The target is membrane-associated Zn-dependent protease 1 from Chromobacterium.

Target sequence: MAEAKPHLLFHMGVGANGQFAVKGTIQNQGDRPVDHGYVVVSMRDKGCRSIGDQLQTFGNVMPGQKLPFEVPVDGKLFSYRLSAFKAFDDMGYELPATDDTLKIIQAREKEDRAVCRKERGRTSE

Starting nanobody, numbered sequentially along the chain: EVQLVESGGGLVQPGGSLRLSCAASGFTFSSYYMSWVRQAPGKGLEWIGRISTGGSTDYNPSLQSLVTISRDNSKNTLYLQMNSLRAEDTATYYCARNSVGSWWLLDYWGQGTTVTVSS

Computed backbone of the complex, before any changes:
């Protein structure tokens, strides 16, 4: 079947010396191009309270291509969620996008919430 | 000072196996989740997986059949076992510490160890 199949393979926060970013990789697992798209990172403080969003566009992803992306973040990154992963064909129609990290996130959601609750009990930032 | 030092890289034939080590110092190793990340020449970073303080693991789905992460908290050492290696596994492999505030955030990195898979 001839179709584009945009997949978000993974994402992670990276930081050193006060410079932070979210990095990851998109792969087109189909046989038609992904023309363009974007990701949104929702940044959070130590208590997991939303402190802003950062949008990063990406360009063409050819069939089979793994396209790395980077979402720069101002200041220290304590926590985040990738709140959007959208992809489009050259006609502007939204493509069905798959986030391959969802099972990992869902398996650890309870643990993540516990960390947030513990930090809120210590500080309000 | 947080330090992470990878070792065990080198040349290996396709189909071979390799075990990488990461020696940790300057922090309480047993209190941190740890990750492995790799970067093939000219490519972006690729997350391999992570291991919790208690030893439970999560892997990049595209790699999980090829890799096993383990840790020995008494030796402050993180391990990556790789099997059935292919040319596309040629990369620099990094040990990284997950931040306490977010297991998704890698806040300290080693210098990396290079694995070359070639016949």
């Amino acid at each position: 079947m001839a179709e584009a199949k945009p997949h978000l393979l993974f994402h992670m926060g990276v930081g050193a010396n006060g410079q932070f970013a979210v990095k990851g990789t998109i792969q087109n697992q189909g046989d038609r191009p992904v023309d363009h798209g974007y990701v949104v990172v929702s940044m959070r403080d130590k208590g997991c309270r939303s402190i802003g969003d950062q949008l990063q566009t990406f360009g063409n992803v050819m069939p089979g291509q793994k396209l790395p992306f980077e979402v720069p973040v101002d200041g220290k990154l304590f926590s985040y969620r990738l709140s959007a992963f959208k992809a489009f064909d050259d006609m502007g129609y939204e493509l069905p996008a798959t986030d391959d990290t969802l099972k990992i996130i869902q398996a650890r959601e309870k643990e993540d919430r516990a960390v947030c609750r513990k930090e809120r009990g210590r500080t309000s930032e | 000072e947080v330090q992470l030092v990878e070792s065990g890289g080198g040349l290996v034939q396709p189909g071979g196996s390799l075990r990488l080590s990461c020696a940790a110092s300057g922090f309480t190793f047993s209190s941190y989740y740890m990750s492995w990340v790799r970067q093939a020449p000219g490519k972006g970073l690729e997350w391999i997986g992570r291991i919790s303080t208690g030893g439970s693991t999560d892997y990049n789905p595209s790699l999980q059949s090829l890799v096993t992460i383990s840790r020995d908290n008494s030796k402050n050492t993180l391990y990556l076992q790789m099997n059935s290696l292919r040319a596309e596994d040629t990369a620099t492999y990094y040990c990284a510490r997950n931040s306490v505030g977010s297991w998704w955030l890698l806040d300290y990195w080693g210098q990396g160890t290079t694995v070359t898979v070639s016949s």

All structures and binding outcomes here are computed predictions, and none has been measured in an experiment.

The first round makes D58N in the binder's CDR2, and the modeled complex suggests far looser binding than in the starting design. Both side chains rest against target I104, but the salt bridge to target R108 becomes a hydrogen bond. The missing negative charge is the likely cost. The start remains the reference, the best design so far, on which each new variant is built and against which it is judged.

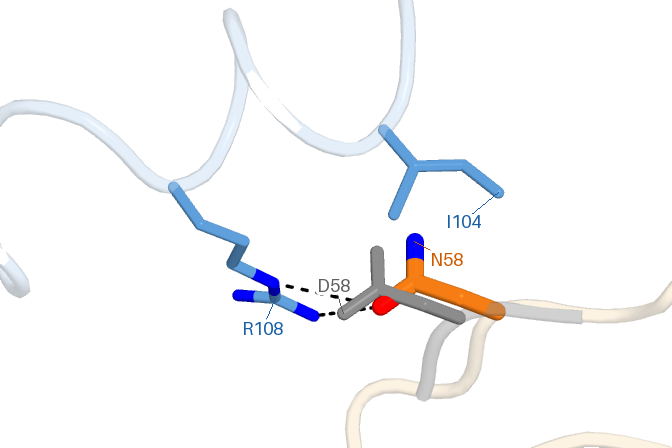
D58N beside target I104 and R108, with the old side chain in gray, the new one in orange and target residues in blue. Dashes in these pictures mark polar contacts in a single prediction; the text follows the consensus of the predictions, so the two can differ.

What G101Y, in CDR3, does to predicted binding is strengthen it. Glycine only grazes target F78, S79 and V115, whereas tyrosine lies against K46, F78 and E119. Its broad ring probably covers surface that a residue without a side chain leaves exposed. This variant becomes the reference.

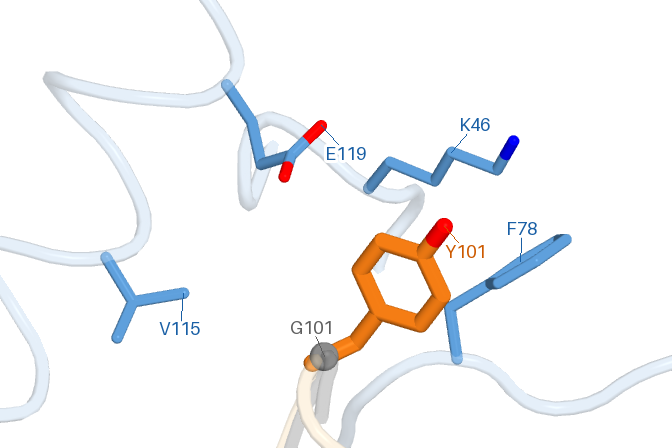
G101Y with target K46, F78, V115 and E119.

Back in CDR2, the D58Q variant is expected to bind much more weakly. Glutamine hydrogen-bonds to target R108 but gives up the salt bridge and the contact with target I104. The framework contacts shift too, with binder L45 leaving target M12 for F10, K23 and T25. Neutral amides of either length fare badly, which points to the charge, and D58 stays.

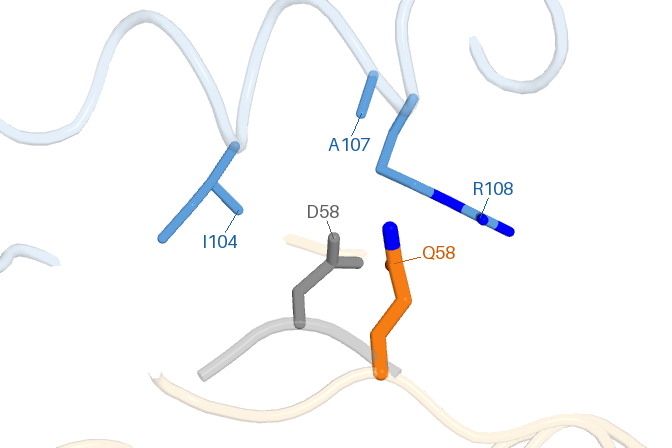
D58Q with target I104, A107 and R108.

Round four pairs substitutions in CDR1 and CDR3, Y33N/W104F, and predicted affinity improves. N33 keeps the hydrogen bond to target E111, while F104 retains the backbone hydrogen bond to target G13 and the packing against Y80 and I105. Elsewhere, binder R50 gains a salt bridge to target E111, and binder W103 loses its packing against target D112. Neither substitution can be credited alone, and both enter the reference.

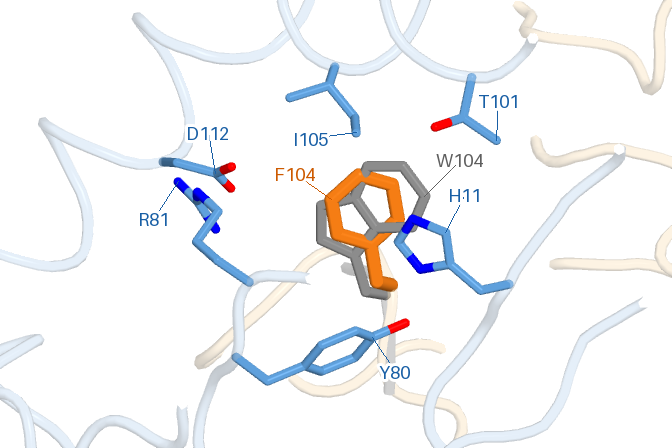
W104F with nearby target residues, including H11, Y80 and I105.

Consider F104S, which tends to worsen modeled binding. The backbone bond to target G13 survives, but serine no longer reaches target Y80 and I105. A small polar side chain seems a poor match for this hydrophobic patch, and the reference keeps F104.

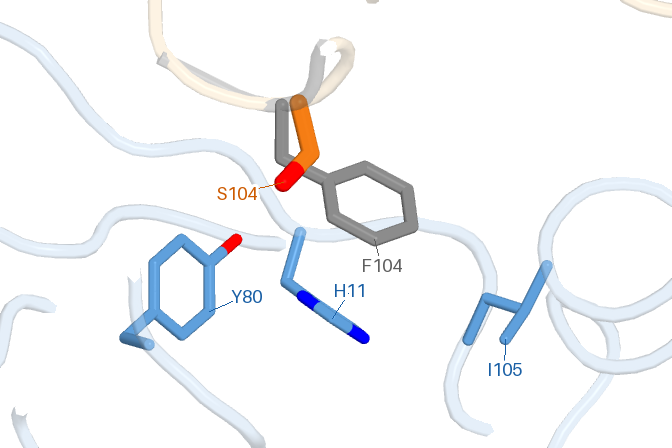
F104S with target H11, Y80 and I105.

The modeled complex suggests that V100S/Y101K, in CDR3, loosens binding. Binder position 100 only brushes target V115 either way. Lysine forms a salt bridge to target E119 but abandons K46 and F78, and the hydrogen bonds from binder N33 to target E111 and binder W103 to target D112 disappear. Losing the ring may be responsible, though this round cannot separate the substitutions. Neither is kept.

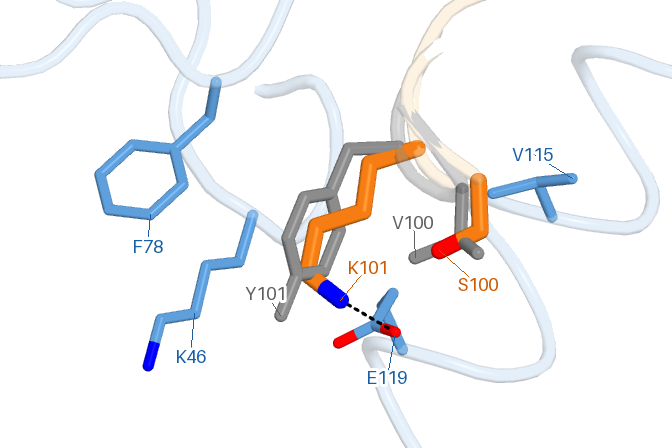
V100S/Y101K with target K46, F78, V115 and E119.

Further along CDR3, the predicted effect of L105Q is to weaken binding. Leucine nestles against target G13, F20, L77 and F78. Glutamine adds a hydrogen bond to the backbone of L77 but loses touch with both phenylalanines. The polar bond apparently cannot repay the lost hydrophobic packing, so L105 remains.

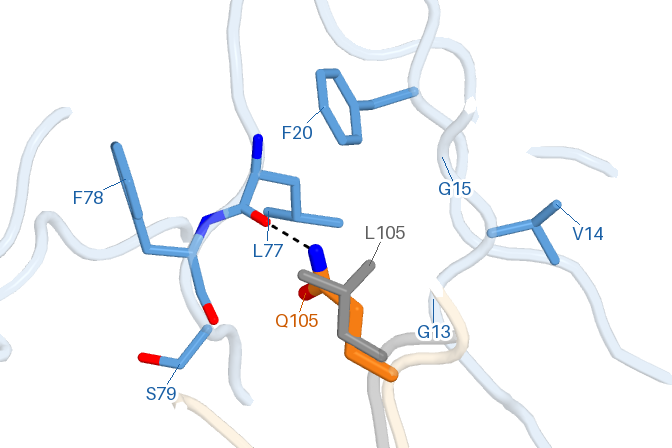
L105Q with surrounding target residues, including G13, F20, L77 and F78.

With Y101K alone, the nanobody is expected to bind far more weakly. Tyrosine's packing against target K46, F78 and E119 gives way to just a salt bridge with E119. This time the lysine is isolated, and the result suggests that covering the patch matters more than pairing with its acidic residue. The contacts do not explain why the drop is milder alongside V100S. The reference retains Y101.

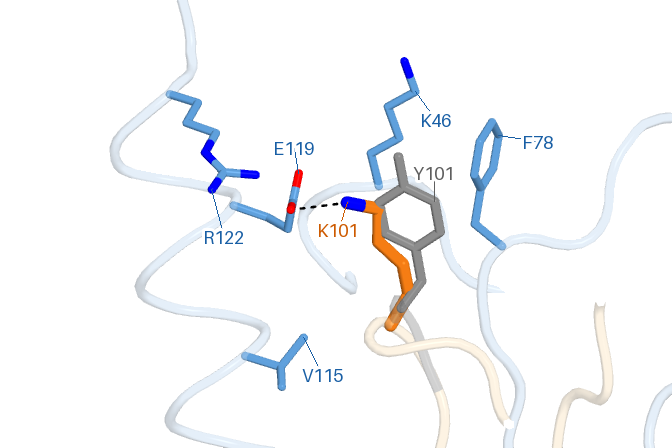
Y101K with target K46, F78, V115, E119 and R122.

Next comes F104M, and computed affinity improves. Methionine preserves the backbone bond to target G13 and the contacts with Y80 and I105, and it also reaches target H11. Its flexible, nonpolar chain may follow this surface better than a rigid phenyl ring. Although a salt bridge between binder E46 and target K66 is lost, M104 is carried forward.

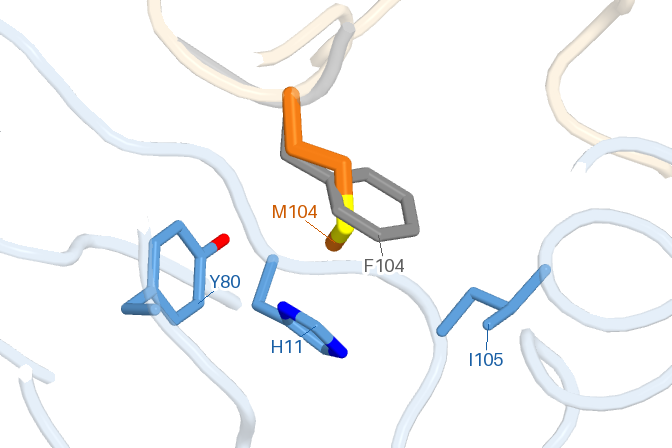
F104M with target H11, Y80 and I105.

Take L105E, which tends to worsen predicted binding. Glutamate still touches target G13, L77 and F78 but loses F20. It also puts a charge among nonpolar groups, where shedding water is costly. As with glutamine, a polar side chain appears ill suited here, and leucine stays.

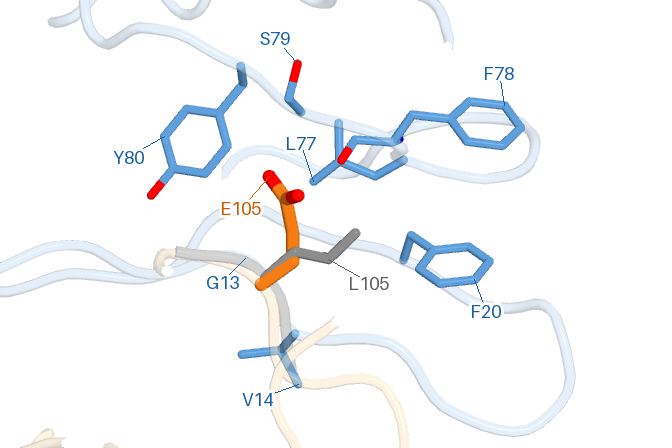
L105E with nearby target residues, including G13, F20, L77 and F78.

For the CDR3 pair S102H/W103Y, the modeled complex suggests looser binding. Histidine keeps serine's contact with target S79 and adds Y80, hydrogen-bonding to its backbone. Tyrosine lies against target I105, R108 and D112 but lacks tryptophan's contact with target I104 and its hydrogen bond to D112. Binder M104 also trades target I105 for M12. The losses seem to outweigh the gains, though either substitution could be responsible, and both are dropped.

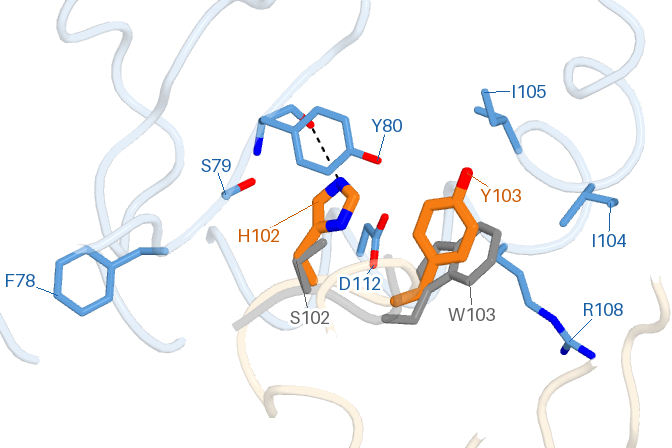
S102H/W103Y with target residues including S79, Y80, I104, I105, R108 and D112.

What S102F does to predicted binding is leave it about as it is. Phenylalanine extends beyond target S79 to Y80 and D112, while neighboring binder M104 loses its contact with target I105. The gain and loss may cancel. The reference keeps serine.

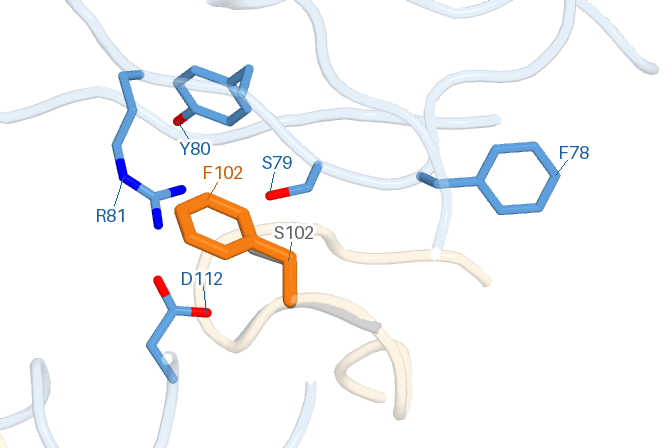
S102F with target F78, S79, Y80, R81 and D112.

All told, the S99D variant is predicted to bind more weakly. This CDR3 serine has no consistent contact with the target, and aspartate only skims target F78, so the contacts do not explain the result. S99 is retained.

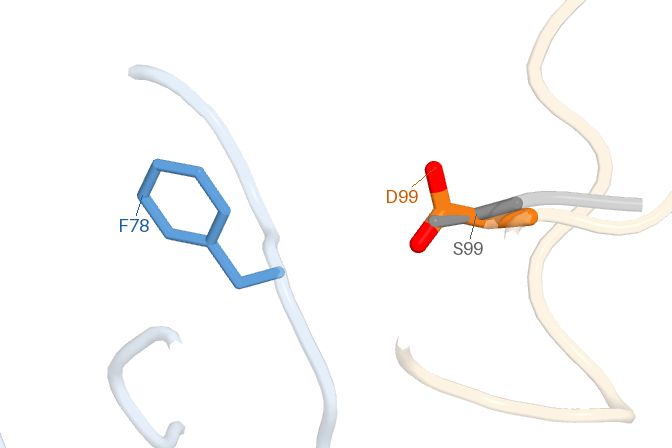
S99D with target F78.

Round fourteen tries W103H, and modeled affinity worsens. Histidine maintains the hydrogen bond to target D112 and the contact with R108, but it no longer reaches target I104 and I105. Binder S56 gains a hydrogen bond to target R108. Tryptophan's larger nonpolar face therefore seems to supply something that hydrogen bonding cannot replace, and W103 stays.

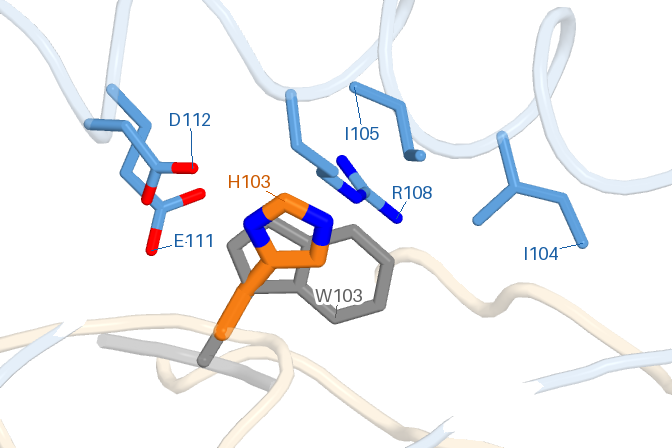
W103H with target I104, I105, R108, E111 and D112.

Consider D107E, in CDR3, which tends to improve predicted binding. Aspartate makes only glancing contact with target G15. Glutamate, longer by one methylene group, rests against target F20 and forms a salt bridge with target K76. The charge is unchanged, so extra reach is the likely benefit. Binder P61 and L105 also pick up contacts with target I104 and V14, respectively. This variant becomes the reference.

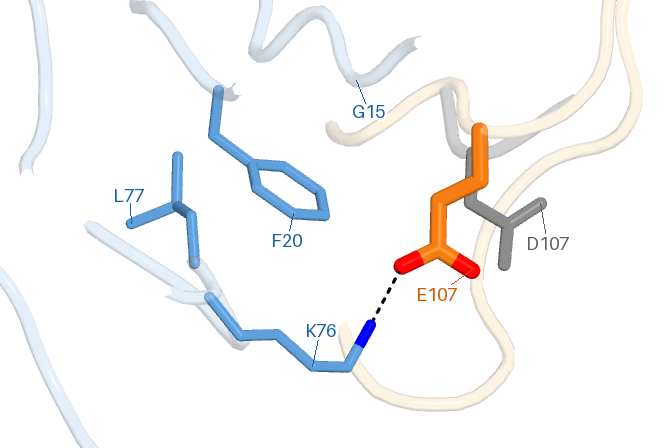
D107E with target G15, F20, K76 and L77.

The modeled complex suggests that M104S loosens binding. The backbone bond to target G13 again persists, but the packing against target H11, Y80 and I105 vanishes, and binder P61 loses target I104. This echoes F104S and supports a need for nonpolar bulk at this position. Methionine remains.

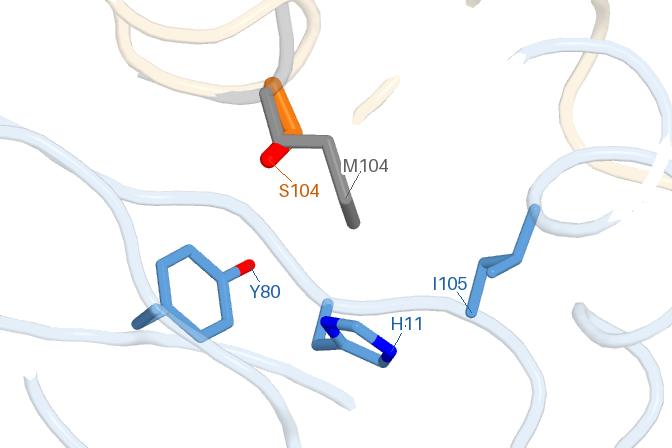
M104S with target H11, Y80 and I105.

The predicted effect of Y101M/W103N is to weaken binding greatly. Methionine keeps tyrosine's partners, target K46, F78 and E119, and adds V115. N103 hydrogen-bonds through its backbone or side chain to target R108, E111 and D112, but loses target I104 and I105. Binder L105 also loses target V14. The pattern resembles W103H, with polar bonds present and hydrophobic cover gone, although methionine may share the blame. The reference is unchanged.

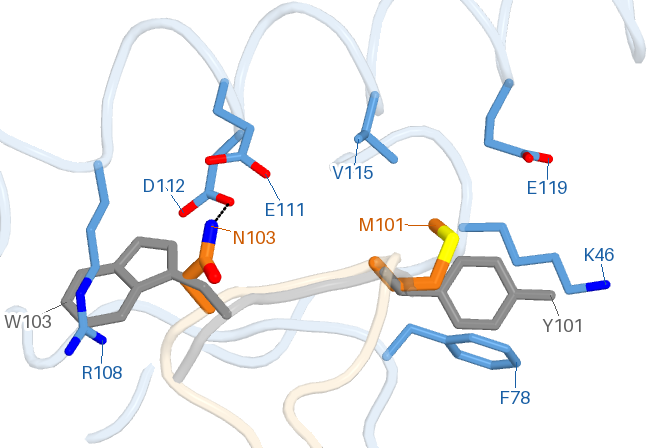
Y101M/W103N with target K46, F78, R108, E111, D112, V115 and E119.

The L106V variant, in CDR3, is expected to bind about as well as the reference. Its backbone hydrogen bonds to target G13 and G15 hold. Valine gains contact with target M12 and V14, while binder L45 loses M12. This position seems to work mainly through its backbone, and leucine is kept.

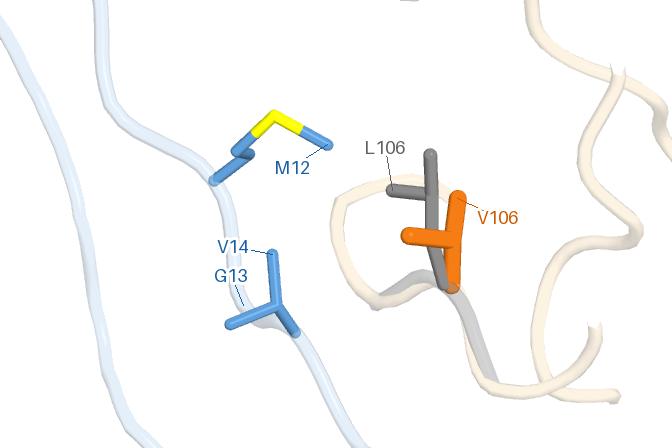
L106V with target M12, G13 and V14.

The best design overall is the reference from round fifteen. It carries Y33N/G101Y/W104M/D107E and is predicted to bind far better than the start, with a confidently modeled interface.

Final sequence: EVQLVESGGGLVQPGGSLRLSCAASGFTFSSYNMSWVRQAPGKGLEWIGRISTGGSTDYNPSLQSLVTISRDNSKNTLYLQMNSLRAEDTATYYCARNSVYSWMLLEYWGQGTTVTVSS

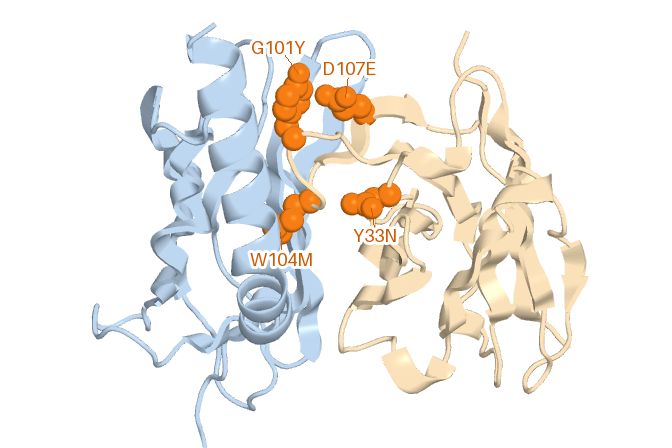
The whole final complex, with the target in pale blue, the binder in pale orange and the side chains that differ from the start as orange spheres.

Against this target, the predictions favor a CDR3 whose backbone, at positions 104 and 106, pairs with the target strand at G13 and G15, while large side chains cover the surfaces around it. They favor tyrosine at binder 101 against target K46, F78 and E119, and tryptophan at 103 against the target helix from I104 to D112. Binder 104 does best with nonpolar bulk, methionine ahead of phenylalanine, and 105 with leucine against target F20, L77 and F78. Framework residues V37, L45, E46, W47 and W109 add cover over target F10, M12 and V14, though no round varies them.

Acidic side chains are favored at binder 107, where glutamate reaches target K76, and at 58, where aspartate far outperforms both amides, although its salt bridge to target R108 is not seen in the final model. N33 comes along without a test of its own, and S102F and L106V make little difference. The predictions argue against neutralizing D58, placing aspartate at 99 or lysine at 101, shrinking W103, and putting serine at 104 or polar residues at 105. In these variants, a new hydrogen bond or salt bridge generally fails to make up for lost hydrophobic packing.